Side-chain changes in a minibinder against cyclic pyranopterin monophosphate synthase

An isoleucine sat in the middle of a helical site on the target, bacterial cyclic pyranopterin monophosphate synthase, with small residues beside it and charged ones farther out. A 71-residue minibinder was modelled against this surface. All structures and outcomes here were model predictions, so experiments might show something different.

Target sequence: MKNFTHIKDKKASMVDISKKKITFRESKASGKIKFSKKTYLHIKKHGSPKGEIFSTARIASIQATKKTSELIPMCHNIDLNYINIEFTFVEKDLSILIESSVKTNNTTGVEMEALTAVSIAALTIYDMCKSTDKSIKITDIKLTYKSGGKSGTFPK

Starting binder sequence: SREEERFRRRSLREARRLLRRARHDPEMRRYLRLIREGVETLDVRPYRDDFERLLRYARRYLDRAERRARQ

Folding the sequences together gives this model.
């Protein structure tokens, strides 16, 4: 069983990175936001009534990603070299697929930053559409790729 | 860069002007505060198109709202 690096015996603690090397780190995450058929088709044809849905979600998620250490207690504050969020309509599921990619040169990885980006983008889209659709679901938030660091690449 | 700083200054000026126009519209004010904070705190170069789209939407929204108020 692998040891948990953030928890020792009786209390949580931050990972000590004072002796780790700075290396290139990349993480990607994905998630879906699902709508009723009526709302899905409306967004695809006309956009959101509350503005540019994707630009708003992108800017909000980038701001939140830079503040991940303020939201997730055991994360280090990391300067990020690259943040990208892409949105894809998925007609089969009546959803928008949200995908993030985060890169840094640092002593720790950016998995939580990638996950935060997707999560906040999804919440932003939810907020912009909630008045017209009471059935919205955020699903399938997961890490899809990481590279760099001692743990190596995932998936291999 | 000088171009980035010019874009930042112009965008902040526009956002502030639009905030004054939106003084009685709480939802549009929240939207404009997101734009203002982003322009103030982010490297704006990779997101220039996003900020331009957001500002254009807000301006058009307020233009329409003001036209309705005059009719």
């Amino acid at each position: 069983m692998k040891n948990f690096t953030h928890i020792k015996d009786k209390k949580a603690s931050m990972v000590d990175i004072s002796k780790k090397k700075i290396t290139f780190r990349e993480s990607k995450a994905s998630g879906k936001i699902k709508f009723s058929k009526k709302t899905y088709l409306h967004i695809k044809k006309h956009g959101s009534p509350k503005g540019e849905i994707f630009s708003t979600a992108r800017i909000a998620s980038i701001q939140a990603t830079k503040k991940t250490s303020e939201l997730i207690p055991m994360c280090h504050n990391i300067d990020l070299n690259y943040i990208n969020i892409e949105f894809t309509f998925v007609e089969k599921d009546l959803s928008i697929l949200i995908e993030s990619s985060v890169k840094t040169n640092n002593t720790t990885g950016v998995e939580m930053e990638a996950l935060t980006a997707v999560s906040i983008a999804a919440l932003t889209i939810y907020d912009m559409c909630k008045s017209t659709d009471k059935s919205i679901k955020i699903t399938d938030i997961k890490l899809t790729y990481k590279s760099g660091g001692k743990s190596g690449t995932f998936p291999k | 860069s000088r171009e980035e700083e010019r874009f930042r200054r112009r965008s902040l000026r526009e956002a502030r002007r639009l905030l004054r126009r939106a003084r009685h519209d709480p939802e549009m004010r929240r939207y404009l505060r997101l734009i203002r904070e982003g322009v103030e705190t982010l490297d704006v170069r990779p997101y220039r198109d996003d900020f331009e789209r957001l500002l254009r939407y807000a301006r058009r929204y307020l233009d329409r709202a003001e036209r309705r108020a005059r009719q």

That isoleucine, the target's Ile59, was ringed by the binder's Leu34, Tyr47, Asp50, Phe51 and Leu54. Binder positions 31, 34 and 37 lay on the second helix, 42 and 47 in a loop, and 50 to 57 on the third helix. Below, substituted residues are always the binder's, and their contacts the target's. Each variant was compared with the parent sequence, the best design up to then, which changed only where stated.

Y31L/F51W replaced the rings that rested on Thr56 and Ile59, respectively. The variant was predicted to bind the target far worse. No reliable complex emerged. Tryptophan may have crowded the interface, or leucine may have left a gap.

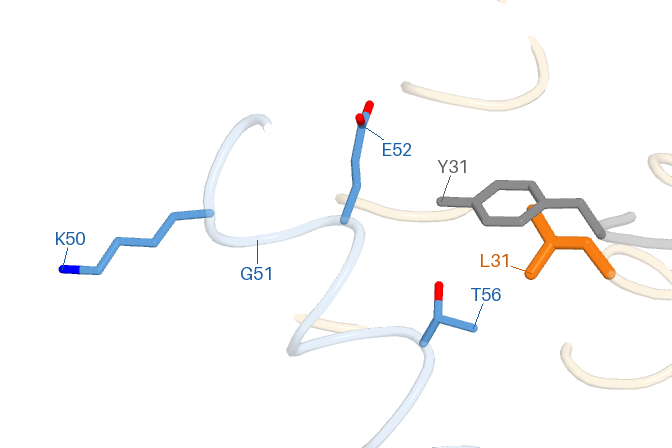
Y31L near the target's Lys50, Gly51, Glu52 and Thr56, with the old side chain gray, the new one orange and target residues blue. Dashes in these pictures mark polar contacts in a single prediction; the text goes by what most predictions agree on, which may be fewer bonds.

L34Y put a phenol ring where leucine had touched Ile59 and Ala60. For the complex, this was predicted to be roughly affinity-neutral. Tyr34 lay against Gln63 and Ala60, hydrogen-bonding to the latter's backbone, but left Ile59, while the binder's Tyr31 lost Thr56. Gains and losses perhaps cancelled.

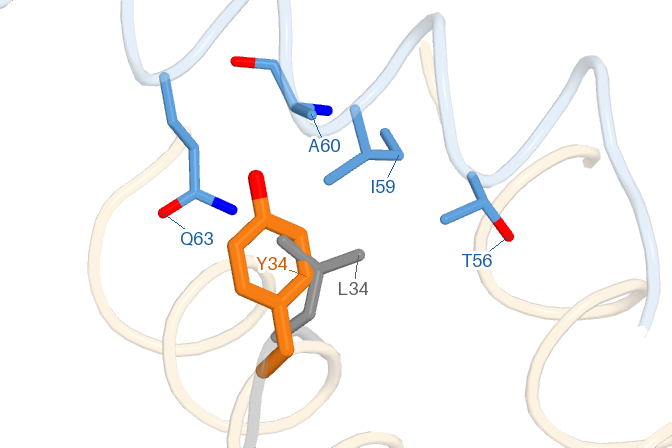
L34Y with the target's Thr56, Ile59, Ala60 and Gln63.

E27D/L34E shortened Glu27, which had no lasting target contact, and made the leucine on Ile59 and Ala60 acidic. Engineered into the parent sequence, the pair loosened predicted binding. The binder could not be placed confidently. A carboxylate is costly to bury against nonpolar groups, making Glu34 the likelier cause.

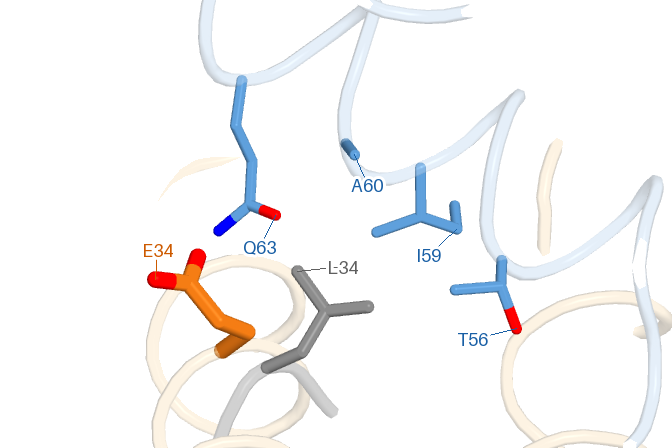
L34E with the target's Thr56, Ile59, Ala60 and Gln63.

E37D/F51D altered the glutamate that touched Gln63 and formed a salt bridge with Lys67, along with the phenylalanine on Ile59. Afterwards, the binder was expected to bind far more loosely. Its position was uncertain, but trading a nonpolar ring for a charge beside Ile59 plausibly did most of the harm.

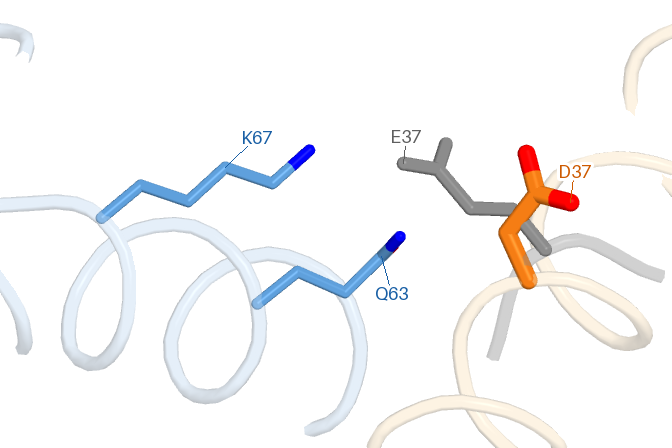
E37D with the target's Gln63 and Lys67.

Y31F/Y47L removed the hydroxyl from the ring on Thr56 and replaced the loop tyrosine on Ile59 and Ile62. This variant was predicted to bind better, and became the parent sequence. Phe31 stayed on Thr56, while Leu47 kept both isoleucines and added Arg58. Leucine may have nestled better beside the arginine's hydrocarbon stem, though the substitutions were not separated.

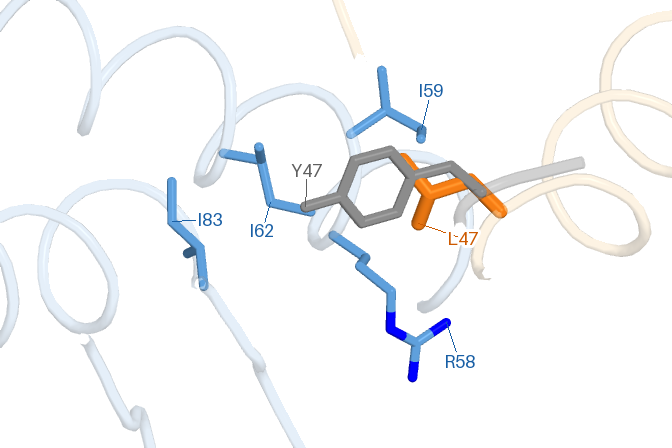
Y47L with the target's Arg58, Ile59, Ile62 and Ile83.

F31Y/L54V restored the hydroxyl near Thr56 and shortened a leucine that now touched Glu52, Ser55 and Thr56. The pair was modelled as affinity-enhancing, and both were carried forward. Tyr31 now hydrogen-bonded to Thr56, and Val54 sat on Ser55 and Ile59. The binder's Asp50 leaned onto Arg58, while its Leu47 left Ile59. The smaller valine may have let the helices settle into a closer fit.

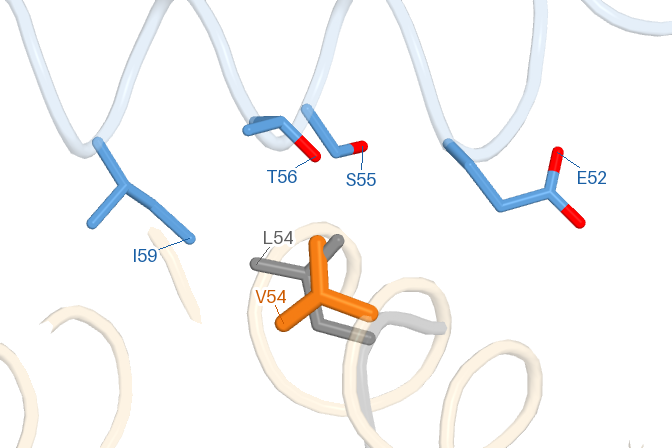
L54V with the target's Glu52, Ser55, Thr56 and Ile59.

Y31F/E37R changed the tyrosine bonded to Thr56 and reversed the charge of the glutamate beside Gln63 and Lys67. In the parent sequence, these substitutions weakened computed binding. Phe31 touched Thr56 without a hydrogen bond, and Arg37 met Gln63 but brought positive charge near Lys67. Either the missing bond or the repulsion could have been responsible.

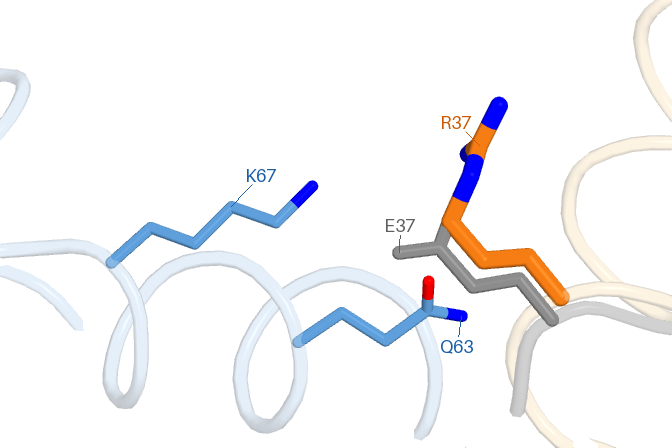
E37R with the target's Gln63 and Lys67.

L34F enlarged a leucine that by now touched Ala60 and had a backbone hydrogen bond to Gln63. After this substitution, the binder was predicted to bind tighter, giving a new parent sequence. Phe34 spread across Thr56, Ile59 and Ala60, although the binder's Glu37 and Asp50 eased away from Gln63 and Arg58. The small alanine presumably left room for a flat ring, which, lacking tyrosine's hydroxyl, had no polar partner to seek.

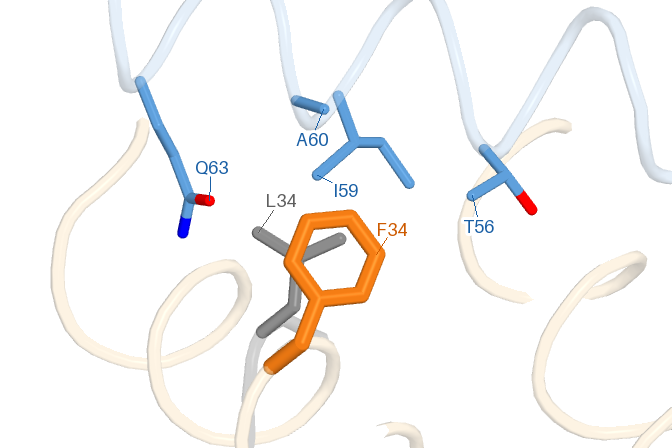
L34F with the target's Thr56, Ile59, Ala60 and Gln63.

E37D/Y57W shortened the salt-bridge partner of Lys67 and enlarged the ring lying on Lys50 and Glu52. The variant was expected to bind about equally well. Asp37 lost the bridge and only grazed Gln63, whereas Trp57 extended to Pro49 and Gly51 as well. The broader ring may have made up for the bridge, or neither change mattered much.

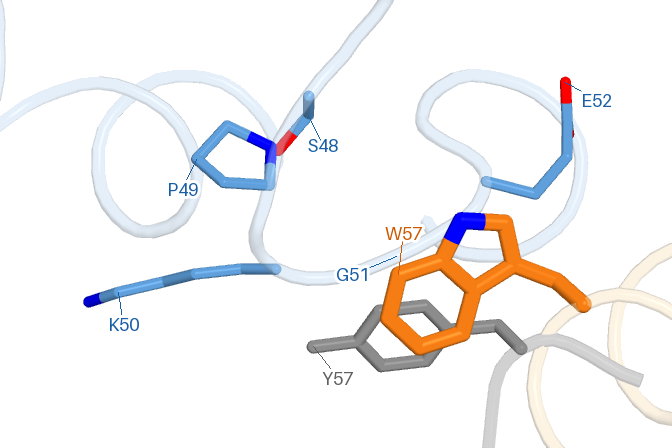
Y57W with the target's Ser48, Pro49, Lys50, Gly51 and Glu52.

L47F put a ring in place of the loop leucine on Arg58 and Ile62. In the modelled complex, it was an affinity-reducing change. Phe47 touched the same residues, so the contacts did not explain the loss. A rigid ring may simply have fitted less comfortably.

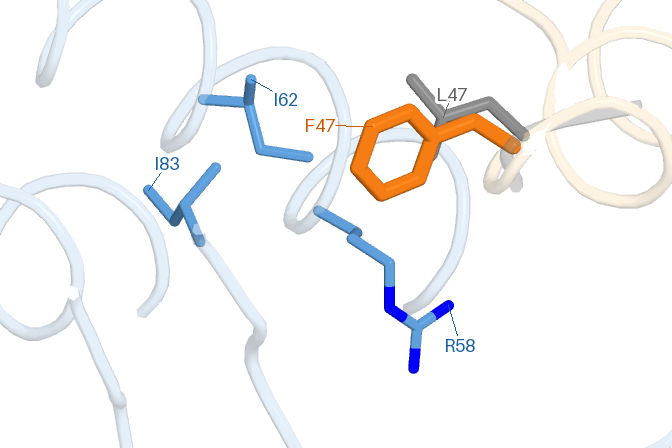
L47F with the target's Arg58, Ile62 and Ile83.

F34P/L47W replaced the ring over Thr56, Ile59 and Ala60 and the leucine on Arg58 and Ile62. Built into the parent sequence, the pair greatly loosened predicted binding. Pro34 made only a backbone hydrogen bond to Gln63. Trp47 additionally reached Ile83, and the binder's Val54 met Thr56, evidently without compensating. Besides uncovering the patch, proline probably strained the helix.

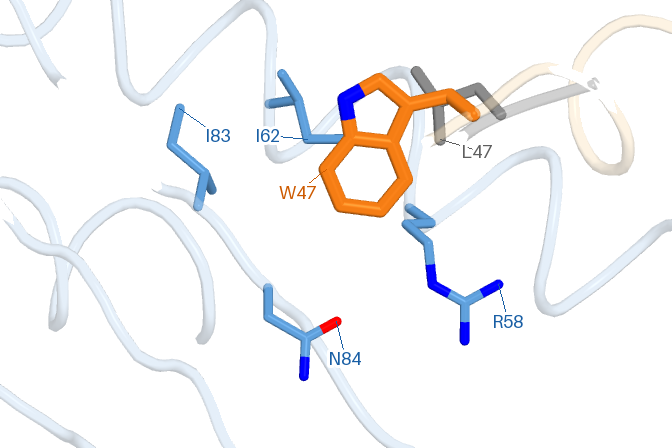
L47W with the target's Arg58, Ile62, Ile83 and Asn84.

F34V/R53Q shrank that same ring and neutralized an arginine lying near the like-charged Arg58. After these substitutions, the binder was predicted to bind more loosely. Gln53 rested on Glu52, but Val34 offered just a backbone bond to Gln63. Any relief from repulsion seemed outweighed by the lost nonpolar cover.

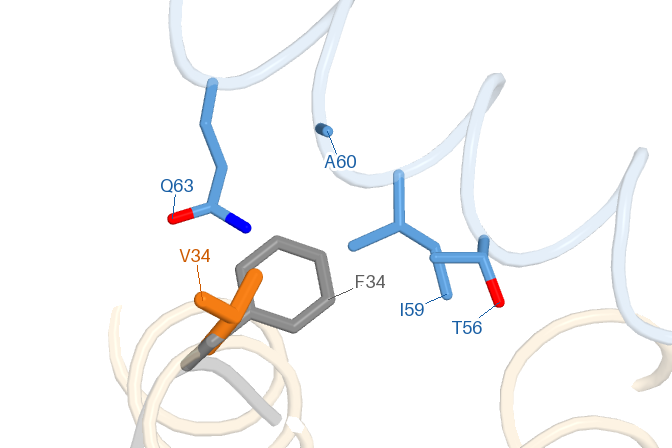
F34V with the target's Thr56, Ile59, Ala60 and Gln63.

F34I/Y57H exchanged the rings on the Ile59 patch and on Lys50 and Glu52. This variant was expected to bind far worse. Ile34 made only the backbone bond to Gln63, while His57 shifted to Pro49 and Gly51 and hydrogen-bonded to the Ser48 backbone. Being hydrophobic was apparently not enough at position 34, although histidine may have shared the blame.

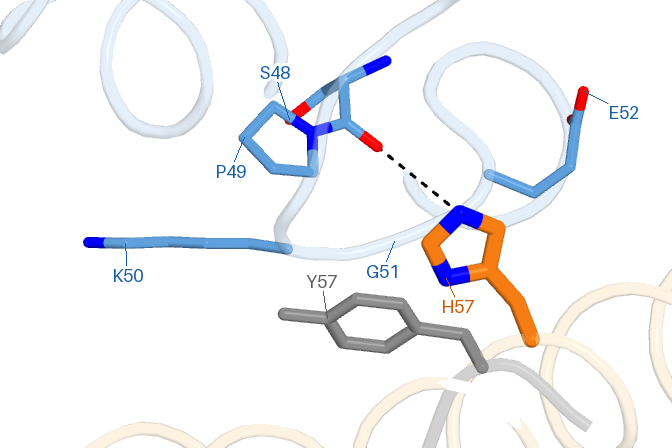
Y57H with the target's Ser48, Pro49, Lys50, Gly51 and Glu52.

V54D/Y57R placed charges where valine had touched Ser55 and Ile59 and tyrosine had touched Lys50 and Glu52. The change was computed to be strongly affinity-reducing. Asp54 kept Ser55 and hydrogen-bonded to Thr56 but left Ile59, and Arg57 touched only Glu52. The new bond probably could not repay stripping water from a carboxylate.

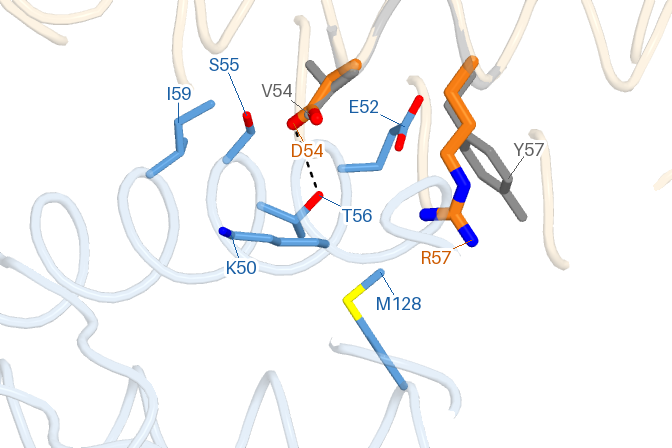
V54D/Y57R with the target's Lys50, Glu52, Ser55, Thr56, Ile59 and Met128.

D50Q/Y57H altered the tyrosine on Lys50 and Glu52 and an aspartate that lay against Ser55 and Ile59, hydrogen-bonded to the serine and paired with Arg58. Introduced into the parent sequence, the pair sharply weakened predicted binding. Gln50 touched the same residues without either polar bond, and His57 retained only Glu52. Mere contact was seemingly no substitute for matched charge and hydrogen bonding, though histidine again confounded the result.

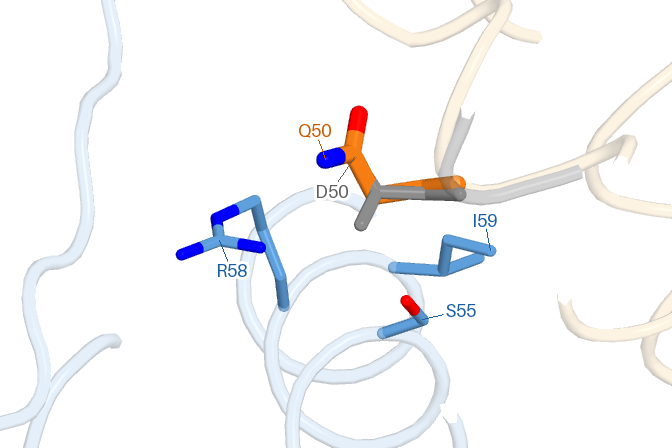
D50Q with the target's Ser55, Arg58 and Ile59.

F34L/L47Q returned leucine to the Ile59 patch and made the residue on Arg58 and Ile62 polar. The binder was then expected to bind far more loosely. Leu34 touched Ala60 and made the backbone bond to Gln63, Gln47 kept only Ile62, and the binder's Glu37 regained Gln63. Thinner nonpolar packing at both positions was the probable cost.

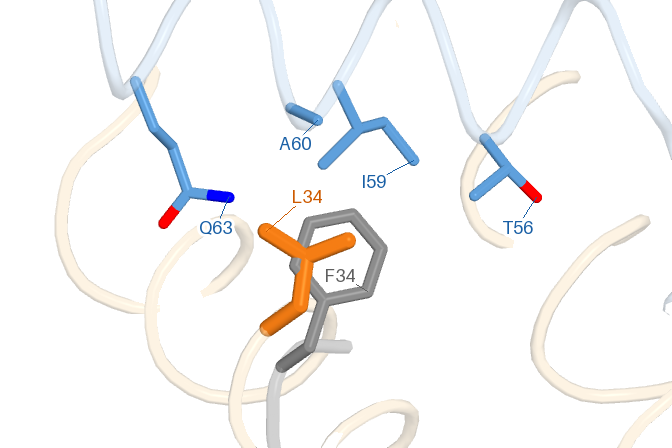
F34L with the target's Thr56, Ile59, Ala60 and Gln63.

F34L/R53F made the same reversion over Ile59 and replaced the arginine near Arg58 with a ring. The variant was computed to bind far worse. Leu34 again gave up Thr56 and Ile59, and Phe53 merely brushed Glu52 and Ser55. The new ring apparently found too little surface to offset that loss.

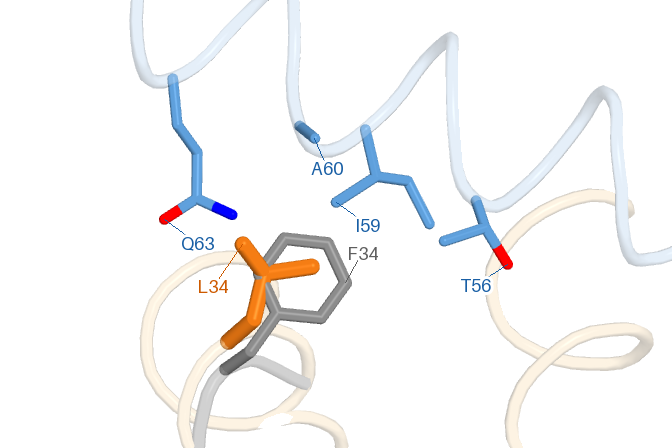
F34L with the target's Thr56, Ile59, Ala60 and Gln63.

F34T/D50Y changed both the ring over Ile59 and the aspartate bonded to Ser55 and Arg58. The prediction was a large reduction in affinity. No dependable arrangement was found, but threonine was probably too small to cover the patch, and tyrosine could not supply a salt bridge.

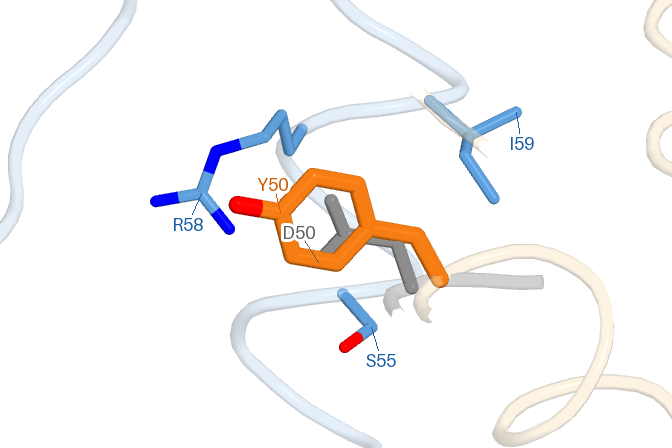
D50Y with the target's Ser55, Arg58 and Ile59.

Y31F/R53L removed the hydroxyl bonded to Thr56 and the positive charge near Arg58. Engineered into the parent sequence, the pair loosened modelled binding. Phe31 stayed on Thr56 without the bond, and Leu53 only skimmed Pro49, Gly51 and Ser55. The hydroxyl may have been useful once Val54 was present, but its effect was never isolated.

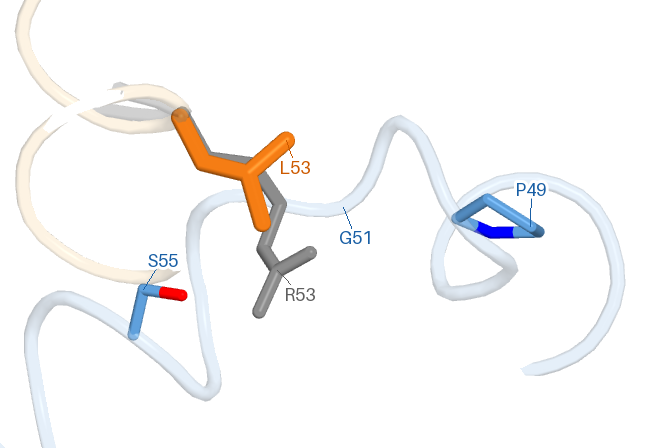
R53L with the target's Pro49, Gly51 and Ser55.

The best design overall therefore carried L34F/Y47L/L54V, with Tyr31 restored. It had a confidently modelled interface and was predicted to bind far better than the starting design.

Final binder sequence: SREEERFRRRSLREARRLLRRARHDPEMRRYLRFIREGVETLDVRPLRDDFERVLRYARRYLDRAERRARQ

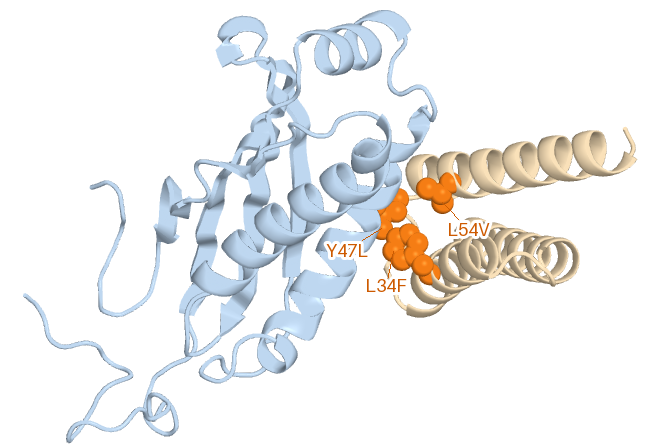
The whole final complex, with the target pale blue, the binder pale orange and side chains that differ from the start as orange spheres.

Against this target, the predictions favored nonpolar cover around Ile59. Phenylalanine at binder position 34, spanning Thr56, Ile59 and Ala60, had the clearest support, together with leucine rather than phenylalanine at 47, against Arg58 and Ile62. Phe51 and a compact Val54 completed the cover, on evidence from paired substitutions only. Leu42, on Ile62, Gln63 and Lys66, was never varied.

Around that center, the predictions favored tyrosine at 31 for Thr56, aspartate at 50 for Ser55 and Arg58, and a large aromatic at 57 over Lys50 and Glu52, again without isolating any of them. Glutamate at 37 suited Lys67 but seemed more negotiable, and no variant replacing Arg53 improved on its parent. The changes to avoid, judging by the models, were acids at 34, 51 or 54, proline or smaller side chains at 34, bulky rings or glutamine at 47, and positive charge facing Lys67.